# Replacing residues in a minibinder for a GNAT acetyltransferase

The target, a GNAT family acetyltransferase from Phyllobacteriaceae: MRLKKEFLVPSDFEVPQVRQLVQGNDAHAVRDLYDRAADFVAMETGSRPNNTTVAGFFADCPPGADIAKSQKLGLFLANQLVAIADLAFGYPEIDDAYIGLLLIDKGCRGMGLGHVFLRHLKGLAQTHDASRLLIAVLDENLRARAFWEREGFRLVKSIPDFKLGRKTHVVHRMALQL

The starting minibinder, 68 residues long: MDDDDLTAEELEERLESAMRSFDLSSESRRRIRAAARREAEARRGTGGYKRLLRRLIRWLGLALSYVD

Backbone model:
Amino acid sequence: MRLKKEFLVPSDFEVPQVRQLVQGNDAHAVRDLYDRAADFVAMETGSRPNNTTVAGFFADCPPGADIAKSQKLGLFLANQLVAIADLAFGYPEIDDAYIGLLLIDKGCRGMGLGHVFLRHLKGLAQTHDASRLLIAVLDENLRARAFWEREGFRLVKSIPDFKLGRKTHVVHRMALQL
Amino acid sequence: MDDDDLTAEELEERLESAMRSFDLSSESRRRIRAAARREAEARRGTGGYKRLLRRLIRWLGLALSYVD
């Protein structure tokens, strides 16, 4: 019998805390996080993060989604915002949940925080009776593609020639059955 | 070709085309069109509605970033 011991995150005295973000209180912290993760914004749009980027995080919702169920979440480690996520419901289909963003502080990547945050998002999706959890990932974002595959997401469809800001991408929609 | 040059009607057609590209069901496309029409009636003649349509089109293919 083989006992596999996974690295537990967090393994120290710090416990990640997840809470809702409110624009009036948290916009500054979200802006700082986007600045520390500016590499993603450049990959996605070809641009640097700006005030429109931050306003979009708080205001945006997928088309036809249930706004009342929308979750704008922050992951905190020792009171520092280290990740943000955007969880929506009713998109692409009525019984789906959709992760519009899962963004990790560049300095905190490789610490298992994505898995921890995703576990929380899966729990919320199950609480809301979603049948699937979906994402989209840029073809060129190899690290994110590997992450989603590792977490059990499987390809649904690839979309060529999708324009985001100044860039054109192949986008992969992937799903996890819940 | 910049989306800023499109009329509201052209943006609505682009939204429909994008929804088909992502294989959204007829039910989902109907729901999204109804939502967009409600916003159009509330915002007719404003740049806000065109900005909403551009955001909806972007959202259909929004890609997540997680590095490692």

The site includes the target's loops D60–G64 and G90–I94, the stretch K157–L164, and strand residues Y98, G100, A136, V171 and R173. All structures and outcomes here are model predictions, untested by experiment.

Each design is compared with the baseline, the best binder so far. Replacements are always in the binder.

## Design 1

Q: Do S28->E + R31->F + I32->M + L64->M tend to improve or spoil predicted binding?

A: They tend to spoil it, and the baseline stays. In helix 2 of the baseline, S28 hydrogen-bonds to target P92 and E93, R31 to the backbone of target G90, and I32 rests on target P63. In the tail, L64 touches target L101. The new design has no reliable pose. Phenylalanine cannot supply arginine's side-chain hydrogen bond, but no one replacement can be blamed.

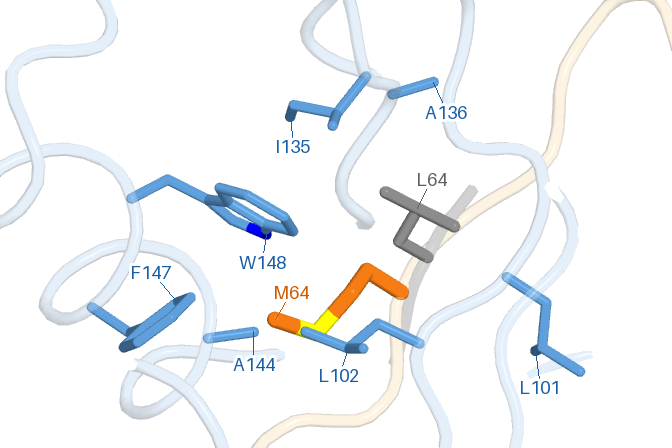
L64->M near target L101, L102 and A136, with the old side chain gray, the new one orange and target residues blue. These views use one predicted model apiece and draw its polar contacts as dashes; the text goes by what most predictions agree on, which may be fewer bonds.

## Design 2

Q: Would G61->A tighten or loosen the modelled grip?

A: Neither, likely, so it is not kept. In helix 3, glycine only grazes target A136, F162 and V171. Alanine's methyl group settles against F162 and V171, apparently adding too little nonpolar contact to matter.

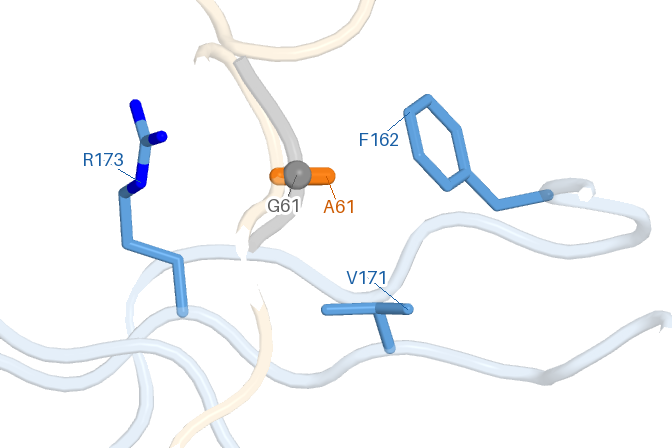
G61->A beside target F162, V171 and R173.

## Design 3

Q: Up, down or flat: where do D23->N + I32->V + A63->M + S65->D send predicted binding?

A: Down, and the baseline stands. The binder's loop residue D23 forms a salt bridge with target K157, which neutral asparagine cannot preserve. Valine shortens the side chain on target P63, methionine adds bulk against target A136–L138, and aspartate puts a charge near target F40 and L102. Any could contribute, and the pose is too uncertain to tell.

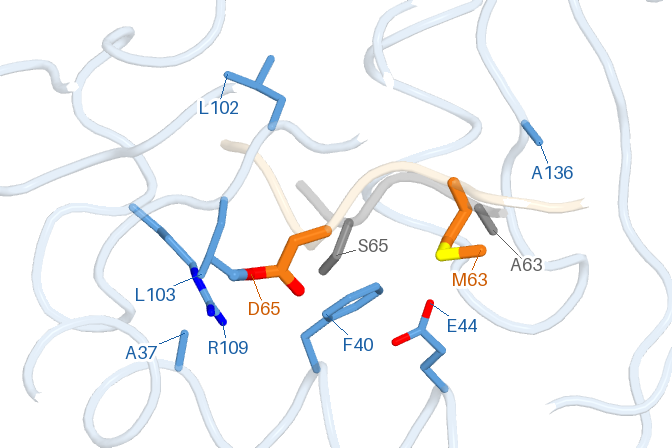
A63->M + S65->D among target F40, L102 and A136.

## Design 4

Q: Do G61->L + L64->G confer improved recognition in the model?

A: Yes, and this becomes the baseline. L61 lies against target F162, which glycine hardly reached. Position 64 trades side-chain contact with target L101 for a backbone-to-backbone hydrogen bond with target G100. Glycine may let the chain approach more closely, though the replacements share the credit.

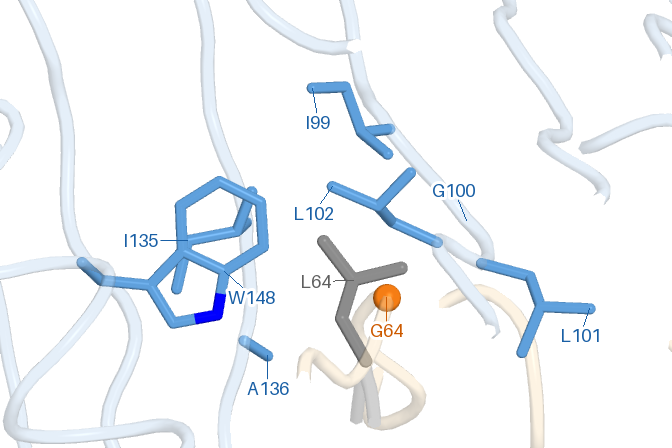
L64->G near target G100, L101 and A136.

## Design 5

Q: What's the predicted binding outcome of M1->F + R14->Q + S28->E?

A: A large reduction, so none is kept. The binder's M1 only brushes target G165 and R166, R14 in helix 1 lies against the like-charged target K163, and S28 hydrogen-bonds to target E93. No dependable pose emerges. Glutamate at 28, also present in design 1, may repel E93, but it is never tested alone.

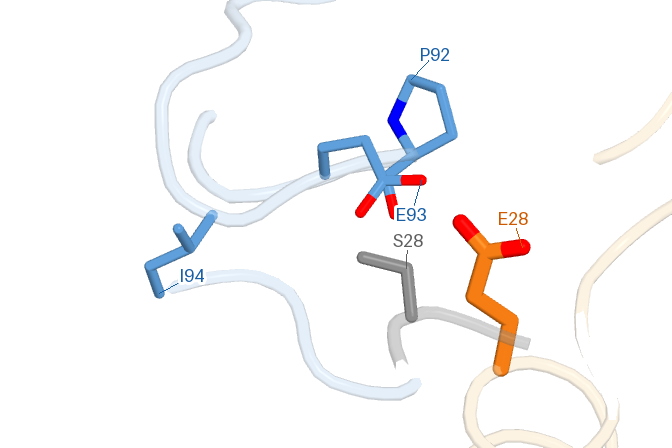
S28->E beside target P92, E93 and I94.

## Design 6

Q: Is I32->T expected to improve or spoil binding?

A: To spoil it, leaving the baseline unchanged. I32 nestles against target P63, Y91 and P92, and with threonine the model cannot place the binder confidently. These rings probably need a sizeable nonpolar partner, whereas threonine is smaller and carries a hydroxyl.

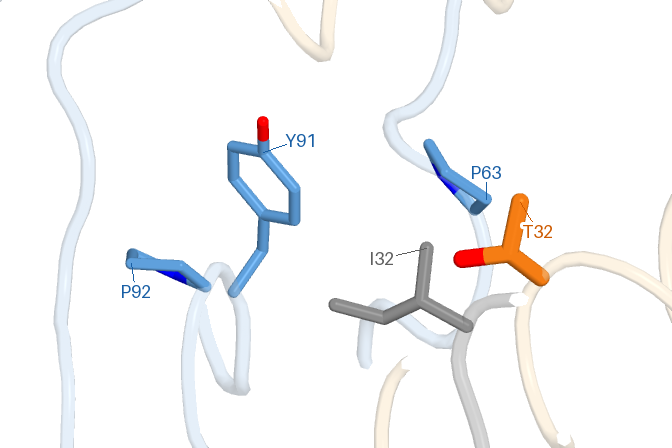
I32->T facing target P63, Y91 and P92.

## Design 7

Q: Would E39->R tighten or loosen the predicted grip?

A: Tighten it, and R39 is carried forward. In helix 2, E39 makes no lasting contact. Arginine hydrogen-bonds to the backbone of target C61 and P62, while the binder's W59 gains contact with target P63. A long hydrogen-bond donor plausibly suits this loop's carbonyls, which glutamate cannot satisfy.

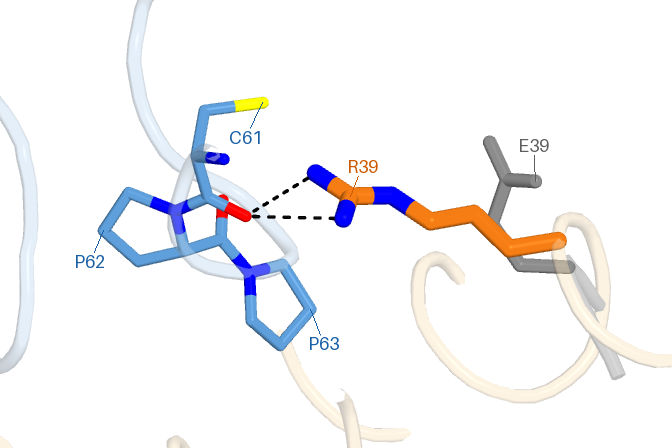
E39->R beside target C61, P62 and P63.

## Design 8

Q: Up, down or flat: how do R39->T + A63->W + V67->L affect computed binding?

A: Down, so the baseline holds. T39 loses arginine's bonds to the target loop. W63 spreads over target D86, Y98 and G100 but lacks alanine's backbone hydrogen bond to Y98. In the tail, L67 loses valine's contact with target L102 and F147. Given design 7, removing R39 probably explains part of the decline.

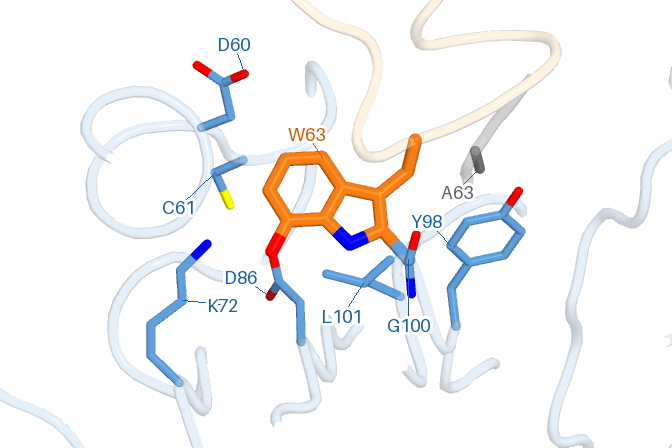
A63->W near target D86, Y98 and G100, with the old binder laid onto the new pose.

## Design 9

Q: Do L61->A + G64->L confer improved predicted recognition?

A: No, recognition worsens, and both are dropped. A61 still touches target F162. L64, like glycine in this baseline, only skims the surface around target G100 and L101, and the binder's R39 loses its bond to target C61. The result echoes design 4 in favoring L61 with G64, again without separating them.

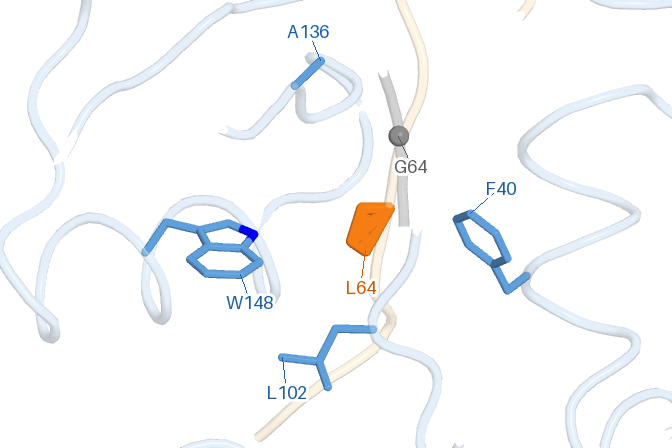
G64->L near target F40, L102, A136 and W148, with the old binder laid onto the new pose.

## Design 10

Q: What's the computed outcome of I32->S + L56->E + L62->K + D68->E?

A: A large reduction in binding, and the baseline stays. Besides I32 on its cluster of target rings, the baseline has helix 3 residues L56 on target P63 and L62 on target F162, L164 and V171. Making these polar or charged likely strips away hydrophobic contact, and no credible pose remains. The change at the loosely placed terminal D68 is conservative.

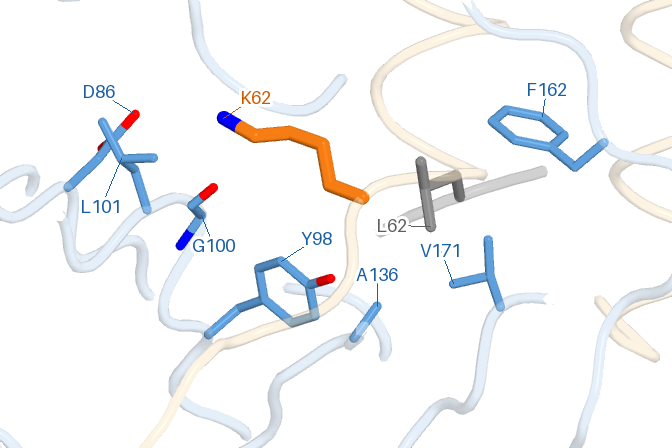
L62->K near target Y98, F162 and V171, with the variant laid onto the earlier design's pose.

## Design 11

Q: Does D68->R tend to improve or spoil modelled binding?

A: It tends to improve it, giving a new baseline. D68 grazes target I104, R109 and R143, while R68 has no stable partner. The pose shifts: the binder's R58 meets target F162, and the backbones of its L62 and A63 hydrogen-bond to target R173 and Y91. The gain may come from this repositioning, since R68's own contacts do not explain it.

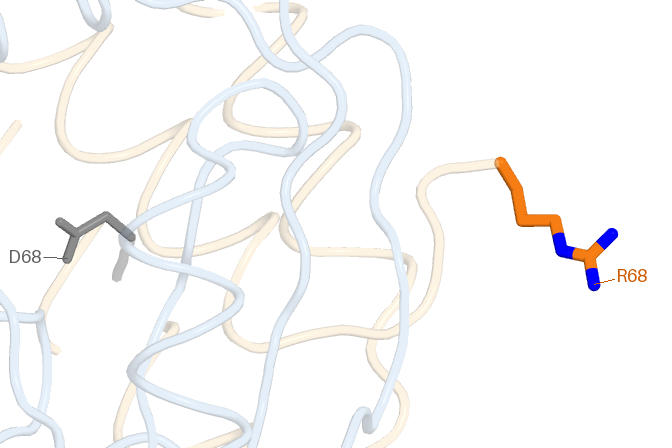
D68->R, with the old binder laid onto the new pose and no target residue close enough to draw.

## Design 12

Q: Would L24->V + S28->A + G47->P + L60->V tighten or loosen the expected grip?

A: Tighten it, and all are kept. V24 draws back from target P92 and E93. A28 stays against E93 without serine's hydrogen bond, so that bond seems dispensable here. Positions 47 and 60 have no persistent target contact before or after. The binder's L62 gains packing against target R173, but the contacts offer no clear cause.

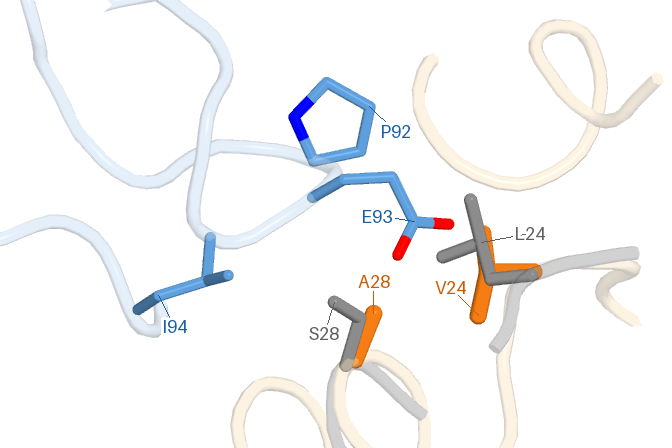
S28->A + L24->V beside target P92, E93 and I94.

## Design 13

Q: Up, down or flat: how do R31->D + W59->K + L62->N + G64->D affect predicted binding?

A: Sharply down, with the baseline retained. R31 hydrogen-bonds to the backbone of target G64, G90 and P92. W59 bonds to target D60 and fits among target P62, P63, Y91 and Y98. L62 covers target F162 and R173, and the binder's G64 just reaches target K157. The replacements remove a donor and much nonpolar surface together, which may be why no trustworthy pose is found.

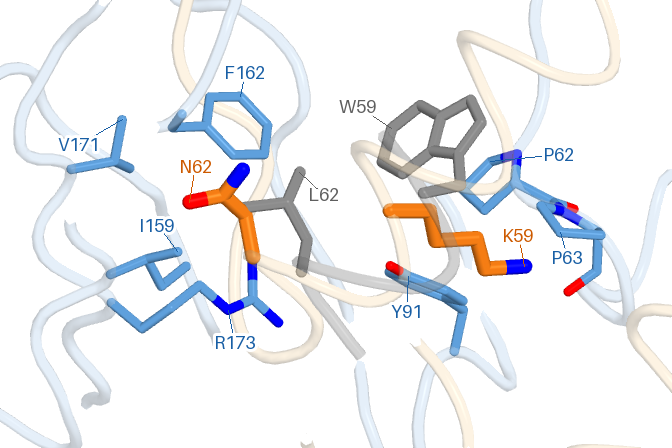
W59->K + L62->N near target P63, Y91, F162 and R173, with the variant laid onto the earlier design's pose.

## Design 14

Q: Does E27->I confer improved recognition in the model?

A: No, recognition worsens greatly, and E27 stays. This helix 2 glutamate sits near target E93, so removing its charge might seem helpful, yet the design has no convincing pose. The contacts do not explain this. Glutamate may support the helix's first turn better than branched isoleucine does.

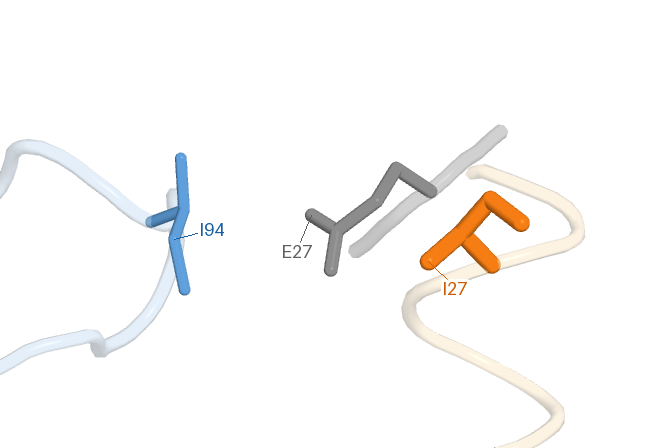
E27->I near target I94, with the variant laid onto the earlier design's pose.

## Design 15

Q: What's the predicted binding outcome of R55->V?

A: No meaningful shift, and it is not adopted. In helix 3, R55 forms a salt bridge with target D60, which valine scarcely reaches. The binder's W59 also loses its hydrogen bond to D60. These polar links seem to add little, perhaps because water competes for them.

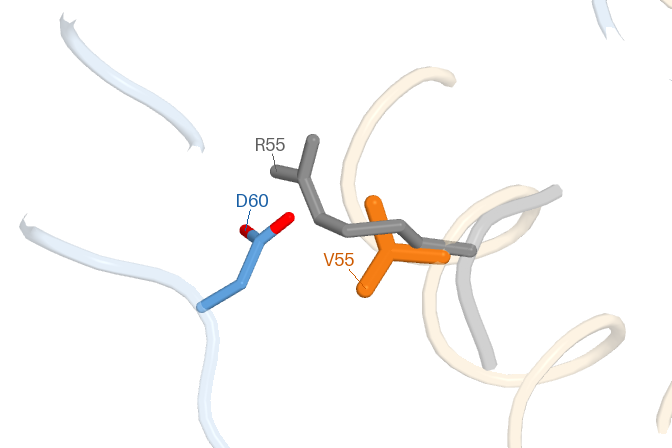
R55->V beside target D60.

## Design 16

Q: Is S26->P expected to improve or spoil binding?

A: It seems to do neither, so the baseline stands. Neither residue keeps a contact with the target. Position 26 lies at the start of helix 2, where proline's rigid ring is often tolerated.

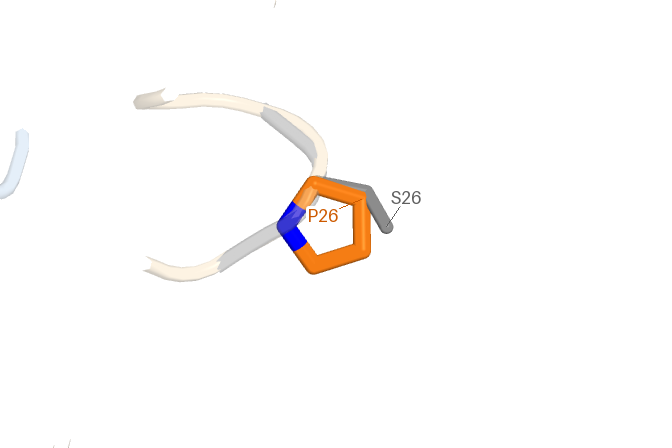
S26->P, with no target residue close enough to draw.

## Design 17

Q: Would D3->L + F22->M + A63->E tighten or loosen the modelled grip?

A: Tighten it, and all are kept. L3 gives up aspartate's contact with target K163, and position 22 remains without a steady partner. A63 packs and bonds with target Y91, whereas E63 lies against target Y91 and P92, forms a salt bridge with target R173 and bonds through its backbone to target K157. The binder's G64 also bonds to K157, and its Y66 reaches target I159 and P160. An acid in this basic patch is the likeliest cause, though it is not isolated.

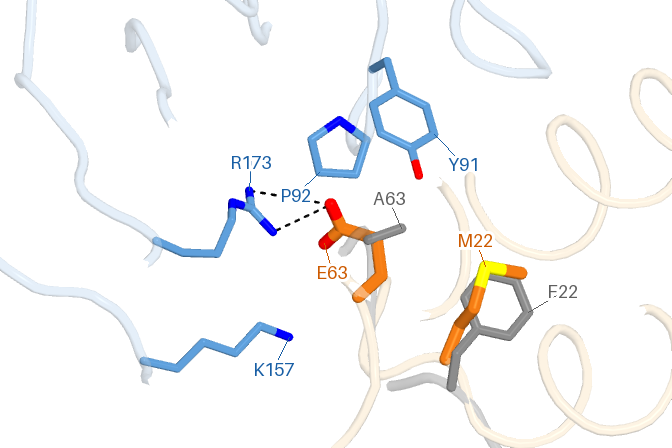
A63->E + F22->M near target Y91, P92, K157 and R173.

## What the target wants

Design 17 is the best overall, with a confidently modelled interface and far better predicted binding than the start.

Its sequence: MDLDDLTAEELEERLESAMRSMDVSSEARRRIRAAARRRAEARRGTPGYKRLLRRLIRWVLLEGSYVR

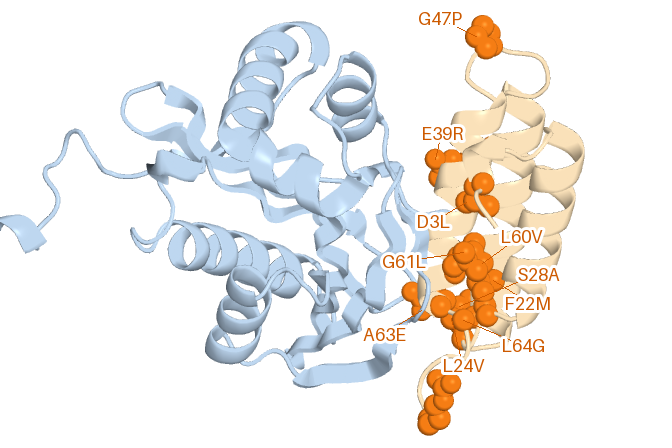
The final complex, with the target pale blue, the binder pale orange and side chains that differ from the start as orange spheres.

The predictions favor nonpolar cover for the target's P63, Y91 and P92, supplied by the binder's I32, L56 and aromatic W59, with the binder's L62 against target F162. They favor long donors, R31 and R39, toward the target's loop backbones, and an acid at binder position 63 facing target R173. Of these, only I32 and R39 are tested singly.

The favored designs also pair L61 with G64, keep a small residue at 28 and retain E27. R68 helps in the model without a direct contact, while the R55 salt bridge and the serine at 26 appear optional.

The predictions argue against polar replacements at binder positions 32, 56, 59 and 62, loss of either loop-binding arginine, glutamate at 28 beside target E93, and isoleucine at 27, although most of these warnings rest on combined replacements.